# Mutating a Minibinder Against a Bacterial DUF1499 Protein

The target is a bacterial DUF1499 domain-containing protein, or possibly one domain of it: MFAGKRPTNLGINSGKLAPCPDTPNCVSSQSDDSEHSIKPLPFVAIAEIKKVVENMERTTIIEENENYLYAEFKSKLMGFVDDVEFHKDDINQVVNVRSASRLGKSDLGVNRKRVEAIREKLEAIEN

The starting binder has 63 residues and three helices: QTIREMVEEGIAIVKEEMSLAEMQAGQEYARAFFESLGPEEPDAIEYVRIFMRRLDEVVAALQ

In silico complex, binder last:
Amino acid sequence: MFAGKRPTNLGINSGKLAPCPDTPNCVSSQSDDSEHSIKPLPFVAIAEIKKVVENMERTTIIEENENYLYAEFKSKLMGFVDDVEFHKDDINQVVNVRSASRLGKSDLGVNRKRVEAIREKLEAIEN
Amino acid sequence: QTIREMVEEGIAIVKEEMSLAEMQAGQEYARAFFESLGPEEPDAIEYVRIFMRRLDEVVAALQ
């Protein structure tokens, strides 16, 4: 599988997820620009997000704790890997999210579509 | 593991799991993705080039 190298800058630094690079193949709820920005997820337990992610195709949980989740998503066609991170923000009562491709410059909207699919699934199990 | 071996592993999965229509959509996706790669990613360029050729062959064989 041609996955690319796992990035070394992931995780939480100074209370924030990593910024998106200049390329359009990244979305983050903590970015302000229209190319990279996306609405944060509802304030739910990390375990609920893990349940949704584990039931999506071709996912692997890499790291989890009560405030943070990191998963890899592998594309069906060519096996490329996107890295997806979730971080609870107790102050703003949301879950911040970052979804980024390892390779290329464009993701053809895949990272944004992935986050919106996760939002929809989380809202479907809400209550 | 060589680039060609990785491609054949991926093609085997495509043949097992994808319909012809999904494969044809994949051809368009692979072409667009190939155009997004820069010269700084030579192994990815070679991988996708070989993958596209192999996918074209698989689709042609089904038509």
């Amino acid at each position: 599988m041609f996955a690319g190298k796992r990035p070394t800058n992931l995780g939480i630094n100074s209370g924030k997820l990593a910024p998106c690079p200049d390329t359009p193949n990244c979305v983050s709820s903590q970015s302000d620009d229209s190319e990279h920005s996306i609405k944060p997820l509802p304030f739910v337990a990390i375990a609920e997000i893990k349940k949704v992610v584990e039931n999506m195709e071709r996912t692997t949980i890499i790291e989890e704790n009560e405030n943070y989740l990191y998963a890899e998503f592998k594309s069906k066609l060519m096996g490329f890997v996107d890295d997806v991170e979730f971080h609870k923000d107790d102050i703003n009562q949301v879950v911040n999210v970052r979804s980024a491709s390892r390779l290329g410059k464009s993701d053809l909207g895949v990272n944004r579509k992935r986050v919106e699919a996760i939002r929809e699934k989380l809202e479907a199990i809400e209550n | 593991q060589t680039i060609r071996e990785m491609v054949e592993e991926g093609i085997a999965i495509v043949k097992e799991e994808m319909s012809l229509a999904e494969m044809q959509a994949g051809q368009e996706y692979a072409r667009a993705f190939f155009e997004s790669l820069g010269p700084e990613e030579p192994d990815a360029i070679e991988y996708v080039r070989i993958f596209m050729r192999r996918l074209d062959e698989v689709v042609a064989a089904l038509q």

The site consists mostly of target loops. One carries Lys76, Leu77 and Met78 and leads into a strand bearing Gly79 and Phe80. Another runs from Leu103 to Leu108, and the target's N-terminus adds Met1 and Phe2. Together they offer hydrophobic side chains for packing and backbone groups for hydrogen bonding.

Every structure here, and every gain, loss or tie in binding, is computed rather than measured. Each design is made from, and compared with, the best one so far, called the parent.

## 1. Phe33 to Pro

The predicted interaction with the target suffers when Phe33 is mutated to Pro. In the parent, this helix 2 ring rests against the target's Met78, Phe80 and Leu103, whereas the variant cannot be placed reliably. Proline removes the aromatic surface and lacks the amide hydrogen a helix needs, so it probably harms both packing and fold.

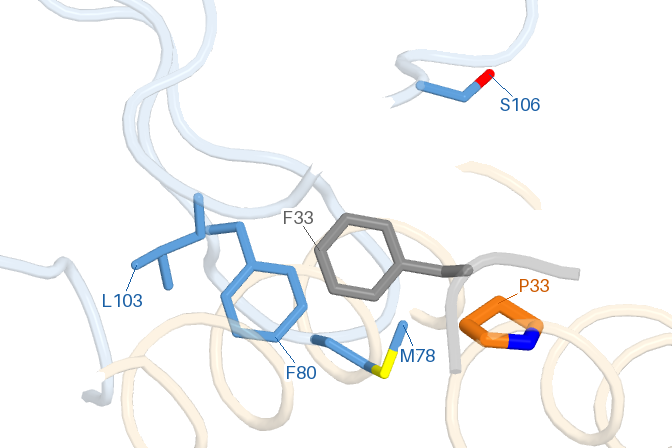
Phe33 to Pro, laid onto the parent's pose, with the old side chain gray, the new one orange, and target Met78, Phe80, Leu103 and Ser106 blue. The close-ups each come from a single predicted structure, whose polar contacts are dashed; a bond that most other predictions lack is treated as absent in the text.

## 2. Phe51 to Tyr

Mutating Phe51 to Tyr basically leaves predicted binding as it was. Either ring, projecting from helix 3, lies against the target's Leu77 and Met78, and tyrosine adds a hydrogen bond to the Leu77 backbone. That bond may only repay the cost of taking the hydroxyl out of water. The parent keeps Phe51.

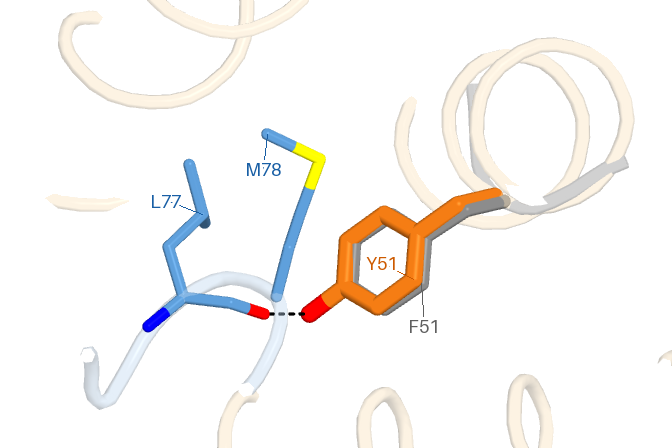
Phe51 to Tyr beside target Leu77 and Met78.

## 3. Gly10 to Arg

Set against the parent, the Gly10 to Arg variant shows far superior predicted binding. Glycine, in helix 1, makes no lasting contact. Arginine hydrogen-bonds to the backbone of the target's Lys76 and Leu77 and lies along Leu77, Met78 and Gly79. A long hydrogen-bond donor plausibly suits this loop because it can reach exposed carbonyls.

Elsewhere, binder Val14 and Tyr29 gain contact with target Leu77, while binder Glu9 and Ser36 lose their hydrogen bonds to target Met1 and Lys105, respectively. This design becomes the parent.

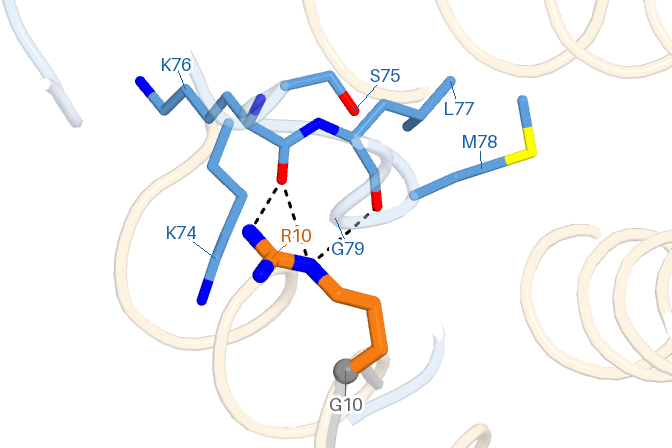
Gly10 to Arg with target residues Lys74 through Gly79.

## 4. Met6 to Trp

With Met6 mutated to Trp, computed affinity for the target decreases. Both side chains, on helix 1, touch the target's Met1 and Phe2, so the contacts do not explain the loss. Perhaps flexible methionine fits the chain terminus more easily than a rigid indole. Met6 stays.

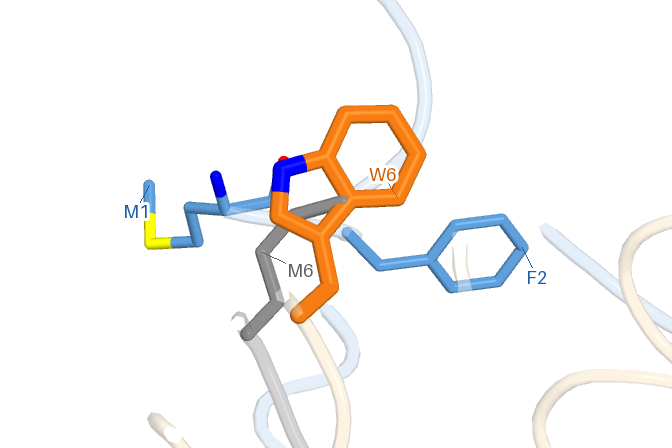
Met6 to Trp next to target Met1 and Phe2.

## 5. Phe33 to Tyr and Tyr47 to Phe

The variant combining Phe33 to Tyr and Tyr47 to Phe seems, by prediction, to have lower affinity than the parent. Tyr33 still meets the target's Met78 and Phe80 but no longer Leu103. On helix 3, Phe47 contacts target Phe2, Met78 and Phe80 but gives up tyrosine's hydrogen bond to the Met78 backbone. Adding a hydroxyl in a hydrophobic spot or removing a bonded one could each be costly, and neither mutation is kept.

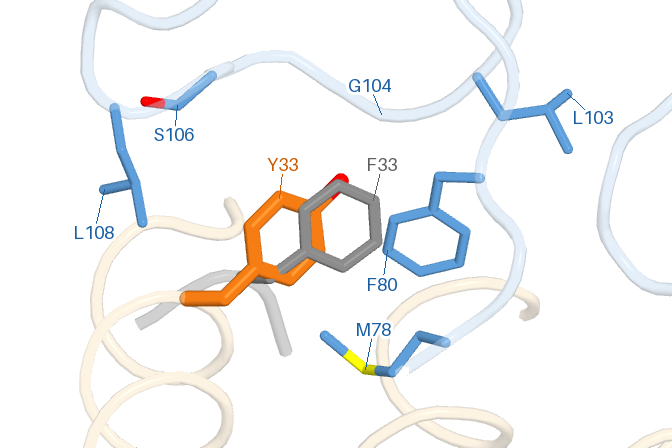
Phe33 to Tyr among target Met78, Phe80, Leu103 and Leu108.

## 6. Tyr29 to Phe and Gly38 to Arg

The modelled interaction benefits from Tyr29 to Phe together with Gly38 to Arg. Phe29, in helix 2, keeps tyrosine's target partners, Leu77, Met78, Leu108 and Val110, all of them hydrophobic. Arg38 reaches from a binder loop to target Lys105, where glycine had no stable contact.

Binder Ser36 also gains backbone hydrogen bonds with target Lys105 and Ser106, and binder Glu41 settles against target Leu103. This comparison cannot divide the credit, and both mutations pass into the new parent.

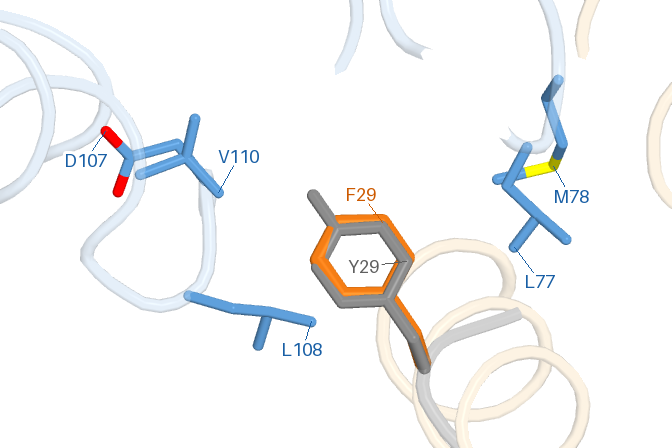
Tyr29 to Phe with target Leu77, Met78, Leu108 and Val110.

## 7. Arg38 to Ile and Tyr47 to Arg

What Arg38 to Ile and Tyr47 to Arg do together is sharply reduce predicted binding. Ile38 lets go of target Lys105. Arg47 retains target Phe2 but loses Met78 and Phe80, including the backbone hydrogen bond. The binder shifts, and its Phe29 parts from target Leu77 and Met78. A charge in the hydrophobic patch is a likely cause, though the loop mutation may contribute. Both are discarded.

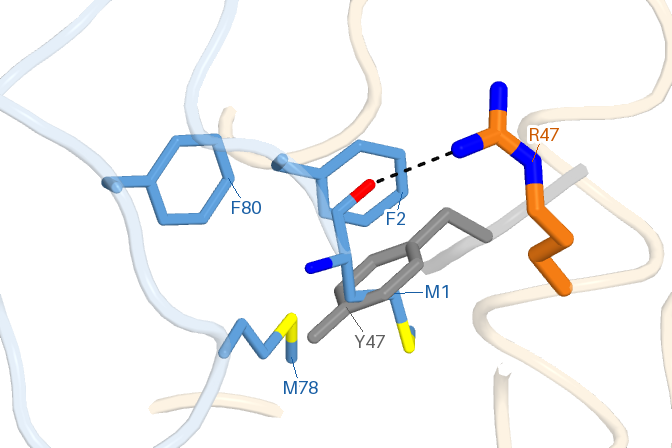
Tyr47 to Arg with target Met1, Phe2, Met78 and Phe80.

## 8. Met23 to Leu

Compared with the parent, the Met23 to Leu variant proves superior in computed binding. Neither residue at this helix 2 position touches the target consistently, and binder Ser36 even loses its bond to the target's Ser106 backbone, so contacts offer no explanation. Leucine might steady the binder's own fold. Leu23 is carried forward.

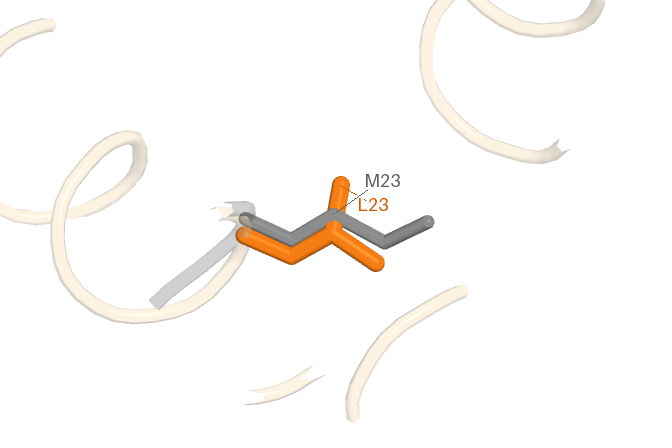
Met23 to Leu, with no target residue near enough to be drawn.

## 9. Arg10 to Leu

The Arg10 to Leu variant's predicted affinity falls steeply. Leucine touches the target's Leu77 and Met78, but its hydrocarbon side chain cannot replace arginine's hydrogen bonds to the Lys76 and Leu77 backbone. Binder Val14 also loses target Leu77. Arginine's bonds apparently outweigh any repulsion from the target's nearby Lys74, and Arg10 stays.

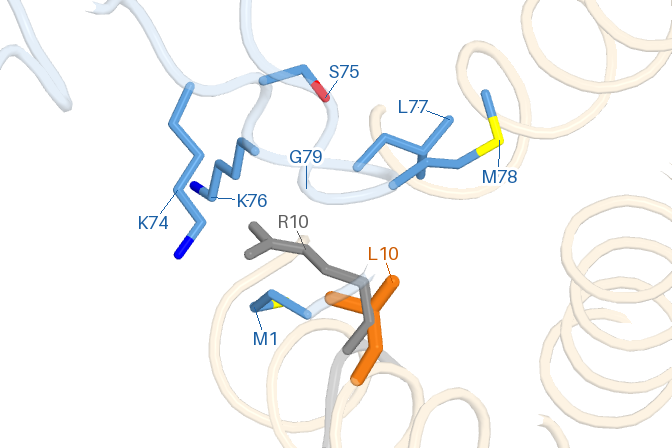
Arg10 to Leu with target Met1 and Lys74 through Gly79.

## 10. Glu17 to Ser and Phe33 to Asn

With Glu17 to Ser and Phe33 to Asn, expected affinity appears far lower than the parent's. No dependable binding pose emerges. In the parent, Glu17 on helix 1 only grazes target Lys76, while Phe33 engages target Met78, Phe80 and Leu103. Exchanging that ring for a small polar amide is the likelier cause, although it is not tested alone. The parent stands.

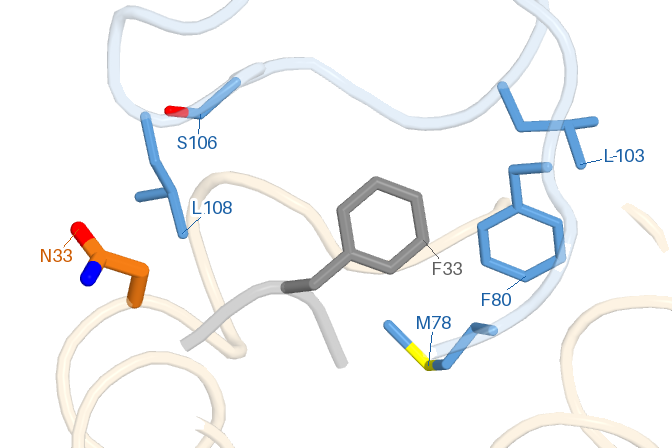
Phe33 to Asn, laid onto the parent's pose, with target Met78, Phe80, Leu103 and Leu108.

## 11. Phe29 to Tyr

The computed interaction suffers when Phe29 is returned to Tyr. Tyrosine keeps the target's Leu77, Met78 and Leu108 but here loses Val110. This reversal isolates one mutation from design 6 and suggests that Phe29 helps in its own right, presumably because a hydroxyl is poorly accommodated among nonpolar side chains. Phe29 is retained.

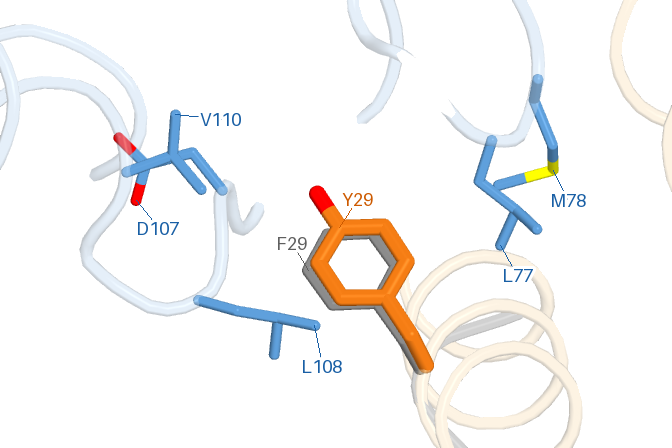
Phe29 to Tyr with target Leu77, Met78, Leu108 and Val110.

## 12. Met18 to Tyr and Asp43 to Ser

The net effect of Met18 to Tyr and Asp43 to Ser is to reduce predicted binding. Tyr18, in a binder loop, still lies against target Lys76 and Leu77 and adds a hydrogen bond to the Leu77 backbone. Ser43, in helix 3, touches target Phe2 as aspartate does.

Binder Glu17 gains a salt bridge with target Lys76, but binder Arg10 loses its bond to target Leu77 and its contact with Gly79. Tyrosine may compete with arginine for that backbone, though Ser43 could also be responsible. Neither mutation is adopted.

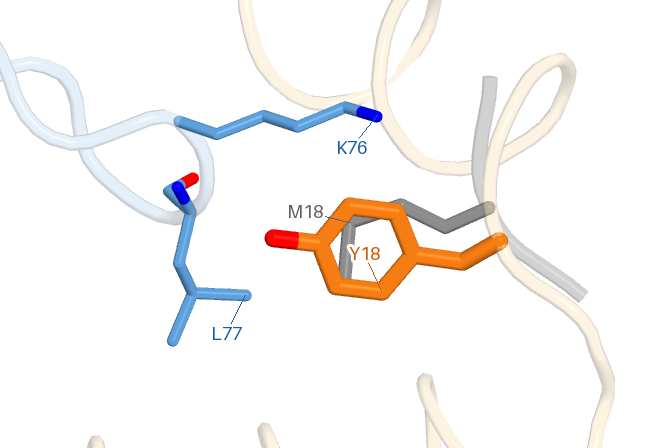
Met18 to Tyr beside target Lys76 and Leu77.

## 13. Ser36 to Tyr

Set beside the parent, the Ser36 to Tyr variant is far inferior in modelled binding. Ser36, in helix 2, nestles against the target's Lys105 and Ser106, close enough for its main chain to hydrogen-bond with that of Lys105. The variant yields no trustworthy pose, possibly because a bulky ring prevents this close approach. It is set aside.

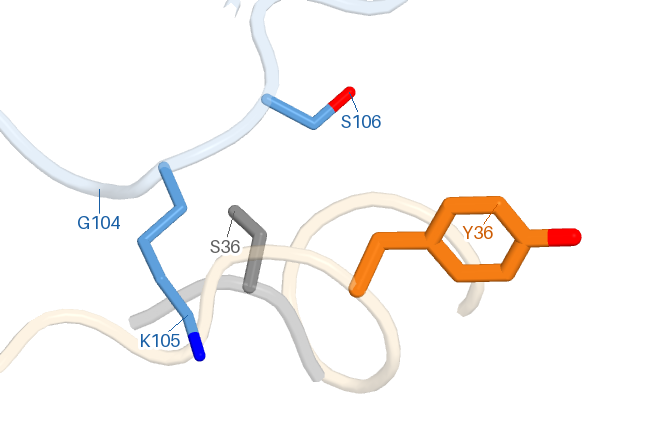
Ser36 to Tyr, laid onto the parent's pose, with target Gly104, Lys105 and Ser106.

## 14. Tyr47 to Val

Predicted affinity decreases greatly when Tyr47 is mutated to Val. Valine touches the target's Met1 and Phe2 but loses Phe80 and the hydrogen bond to the Met78 backbone. Binder Met6, Arg10 and Phe29 lose contacts too. The short, branched side chain probably cannot span the patch as tyrosine does, and Tyr47 remains.

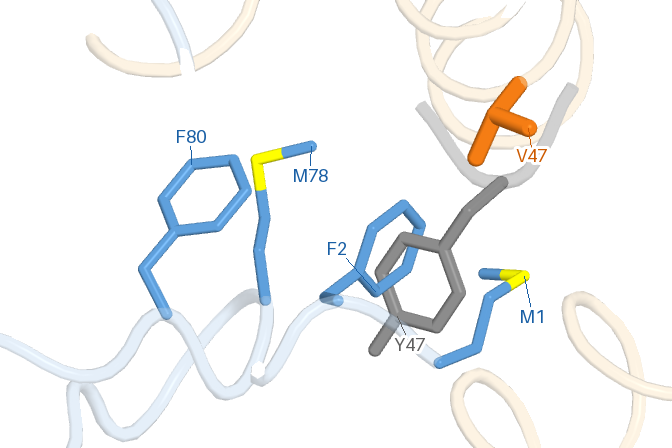
Tyr47 to Val with target Met1, Phe2, Met78 and Phe80.

## 15. Phe29 to Gln

The Phe29 to Gln variant seemingly has lower affinity than the parent, as computed. Where phenylalanine fits among the target's Leu77, Met78, Leu108 and Val110, glutamine merely brushes Leu77 and Leu108. As with tyrosine, added polarity appears unsuited to this hydrophobic surface. The parent is unchanged.

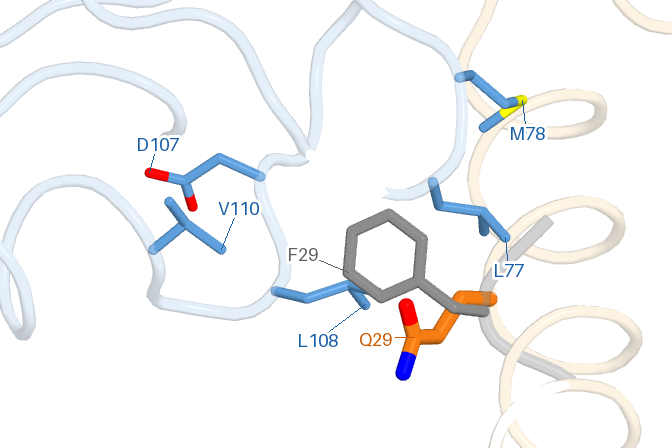
Phe29 to Gln with target Leu77, Met78, Leu108 and Val110.

## 16. Arg10 to Asn

The predicted interaction suffers with Arg10 to Asn. Asparagine preserves the hydrogen bonds to the target's Lys76 and Leu77 backbone and touches Met78, but misses Gly79. Binder Glu17 gains a salt bridge with target Lys76. The loss is smaller than with leucine, suggesting that hydrogen bonding supplies part of arginine's value and reach supplies more. Arg10 is kept.

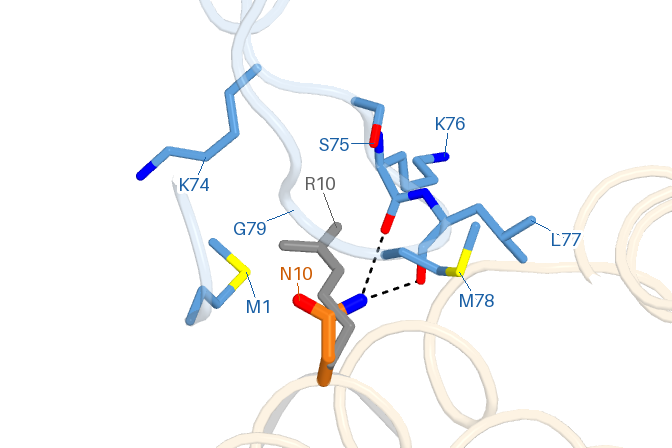
Arg10 to Asn with target Met1 and Lys74 through Gly79.

## 17. Ser36 to Gln

What Ser36 to Gln does is boost predicted binding. Glutamine keeps the main-chain bond with target Lys105, though not the packing against it, and adds a hydrogen bond to the backbone of Ser106, which it still touches. Binder Arg38 gains target Gly104, while binder Phe33 loses target Leu103. Unlike tyrosine, a flexible amide can plausibly follow the loop without crowding it. This design becomes the parent.

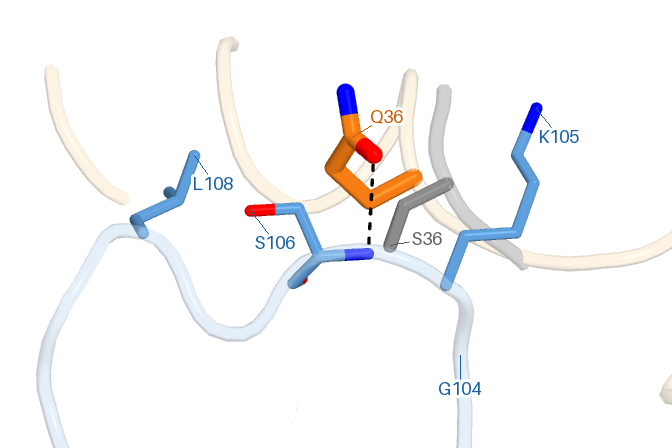
Ser36 to Gln with target Gly104, Lys105, Ser106 and Leu108.

## 18. Asp43 to Pro

The Asp43 to Pro variant's computed affinity decreases. Both residues touch target Phe2, so the contacts leave the result unexplained. Proline may alter the beginning of helix 3, or aspartate's charge may be useful there. Asp43 stays.

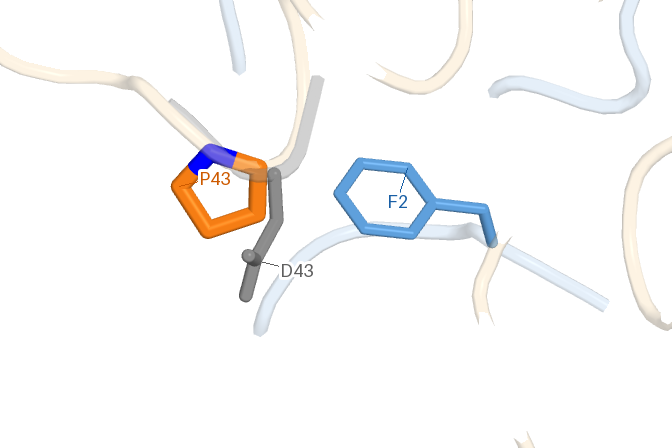
Asp43 to Pro beside target Phe2.

## The resulting binder

Design 17 is the best overall, with far better predicted binding than the start and a confidently modelled interface. It carries Gly10 to Arg, Met23 to Leu, Tyr29 to Phe, Ser36 to Gln and Gly38 to Arg.

Its sequence is: QTIREMVEERIAIVKEEMSLAELQAGQEFARAFFEQLRPEEPDAIEYVRIFMRRLDEVVAALQ

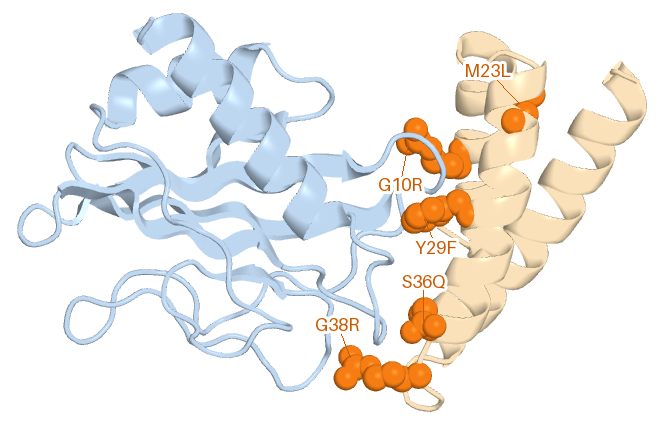
The whole final complex, with the target pale blue, the binder pale orange, and side chains that differ from the start shown as orange spheres.

## What this target wants from a binder

The predictions favor a hydrophobic center around the target's Leu77, Met78 and Phe80, extending to Phe2. On the binder, phenylalanine is the preferred residue of those tried at positions 29 and 33. Position 47 favors tyrosine, which combines ring packing with a hydrogen bond to the target's Met78 backbone, while position 51 accepts either ring. Binder Met6, Val14, Met18, Ala30, Ala44 and Val48 fill out this surface.

Around that center, the predictions favor long, flexible polar side chains that bond to the target's backbone: binder Arg10 for target Lys76 and Leu77, and binder Gln36 for target Ser106. Binder Arg38 lies against target Gly104 and Lys105, although its separate contribution is unknown. Away from the interface, position 23 favors leucine over methionine.

The predictions argue against proline at binder positions 33 and 43, bulky rings at 6 and 36, polar groups at 29, and shorter side chains at 10 and 47. They also caution that an added hydrogen bond need not improve a design, particularly when it comes with the loss of one the binder already makes.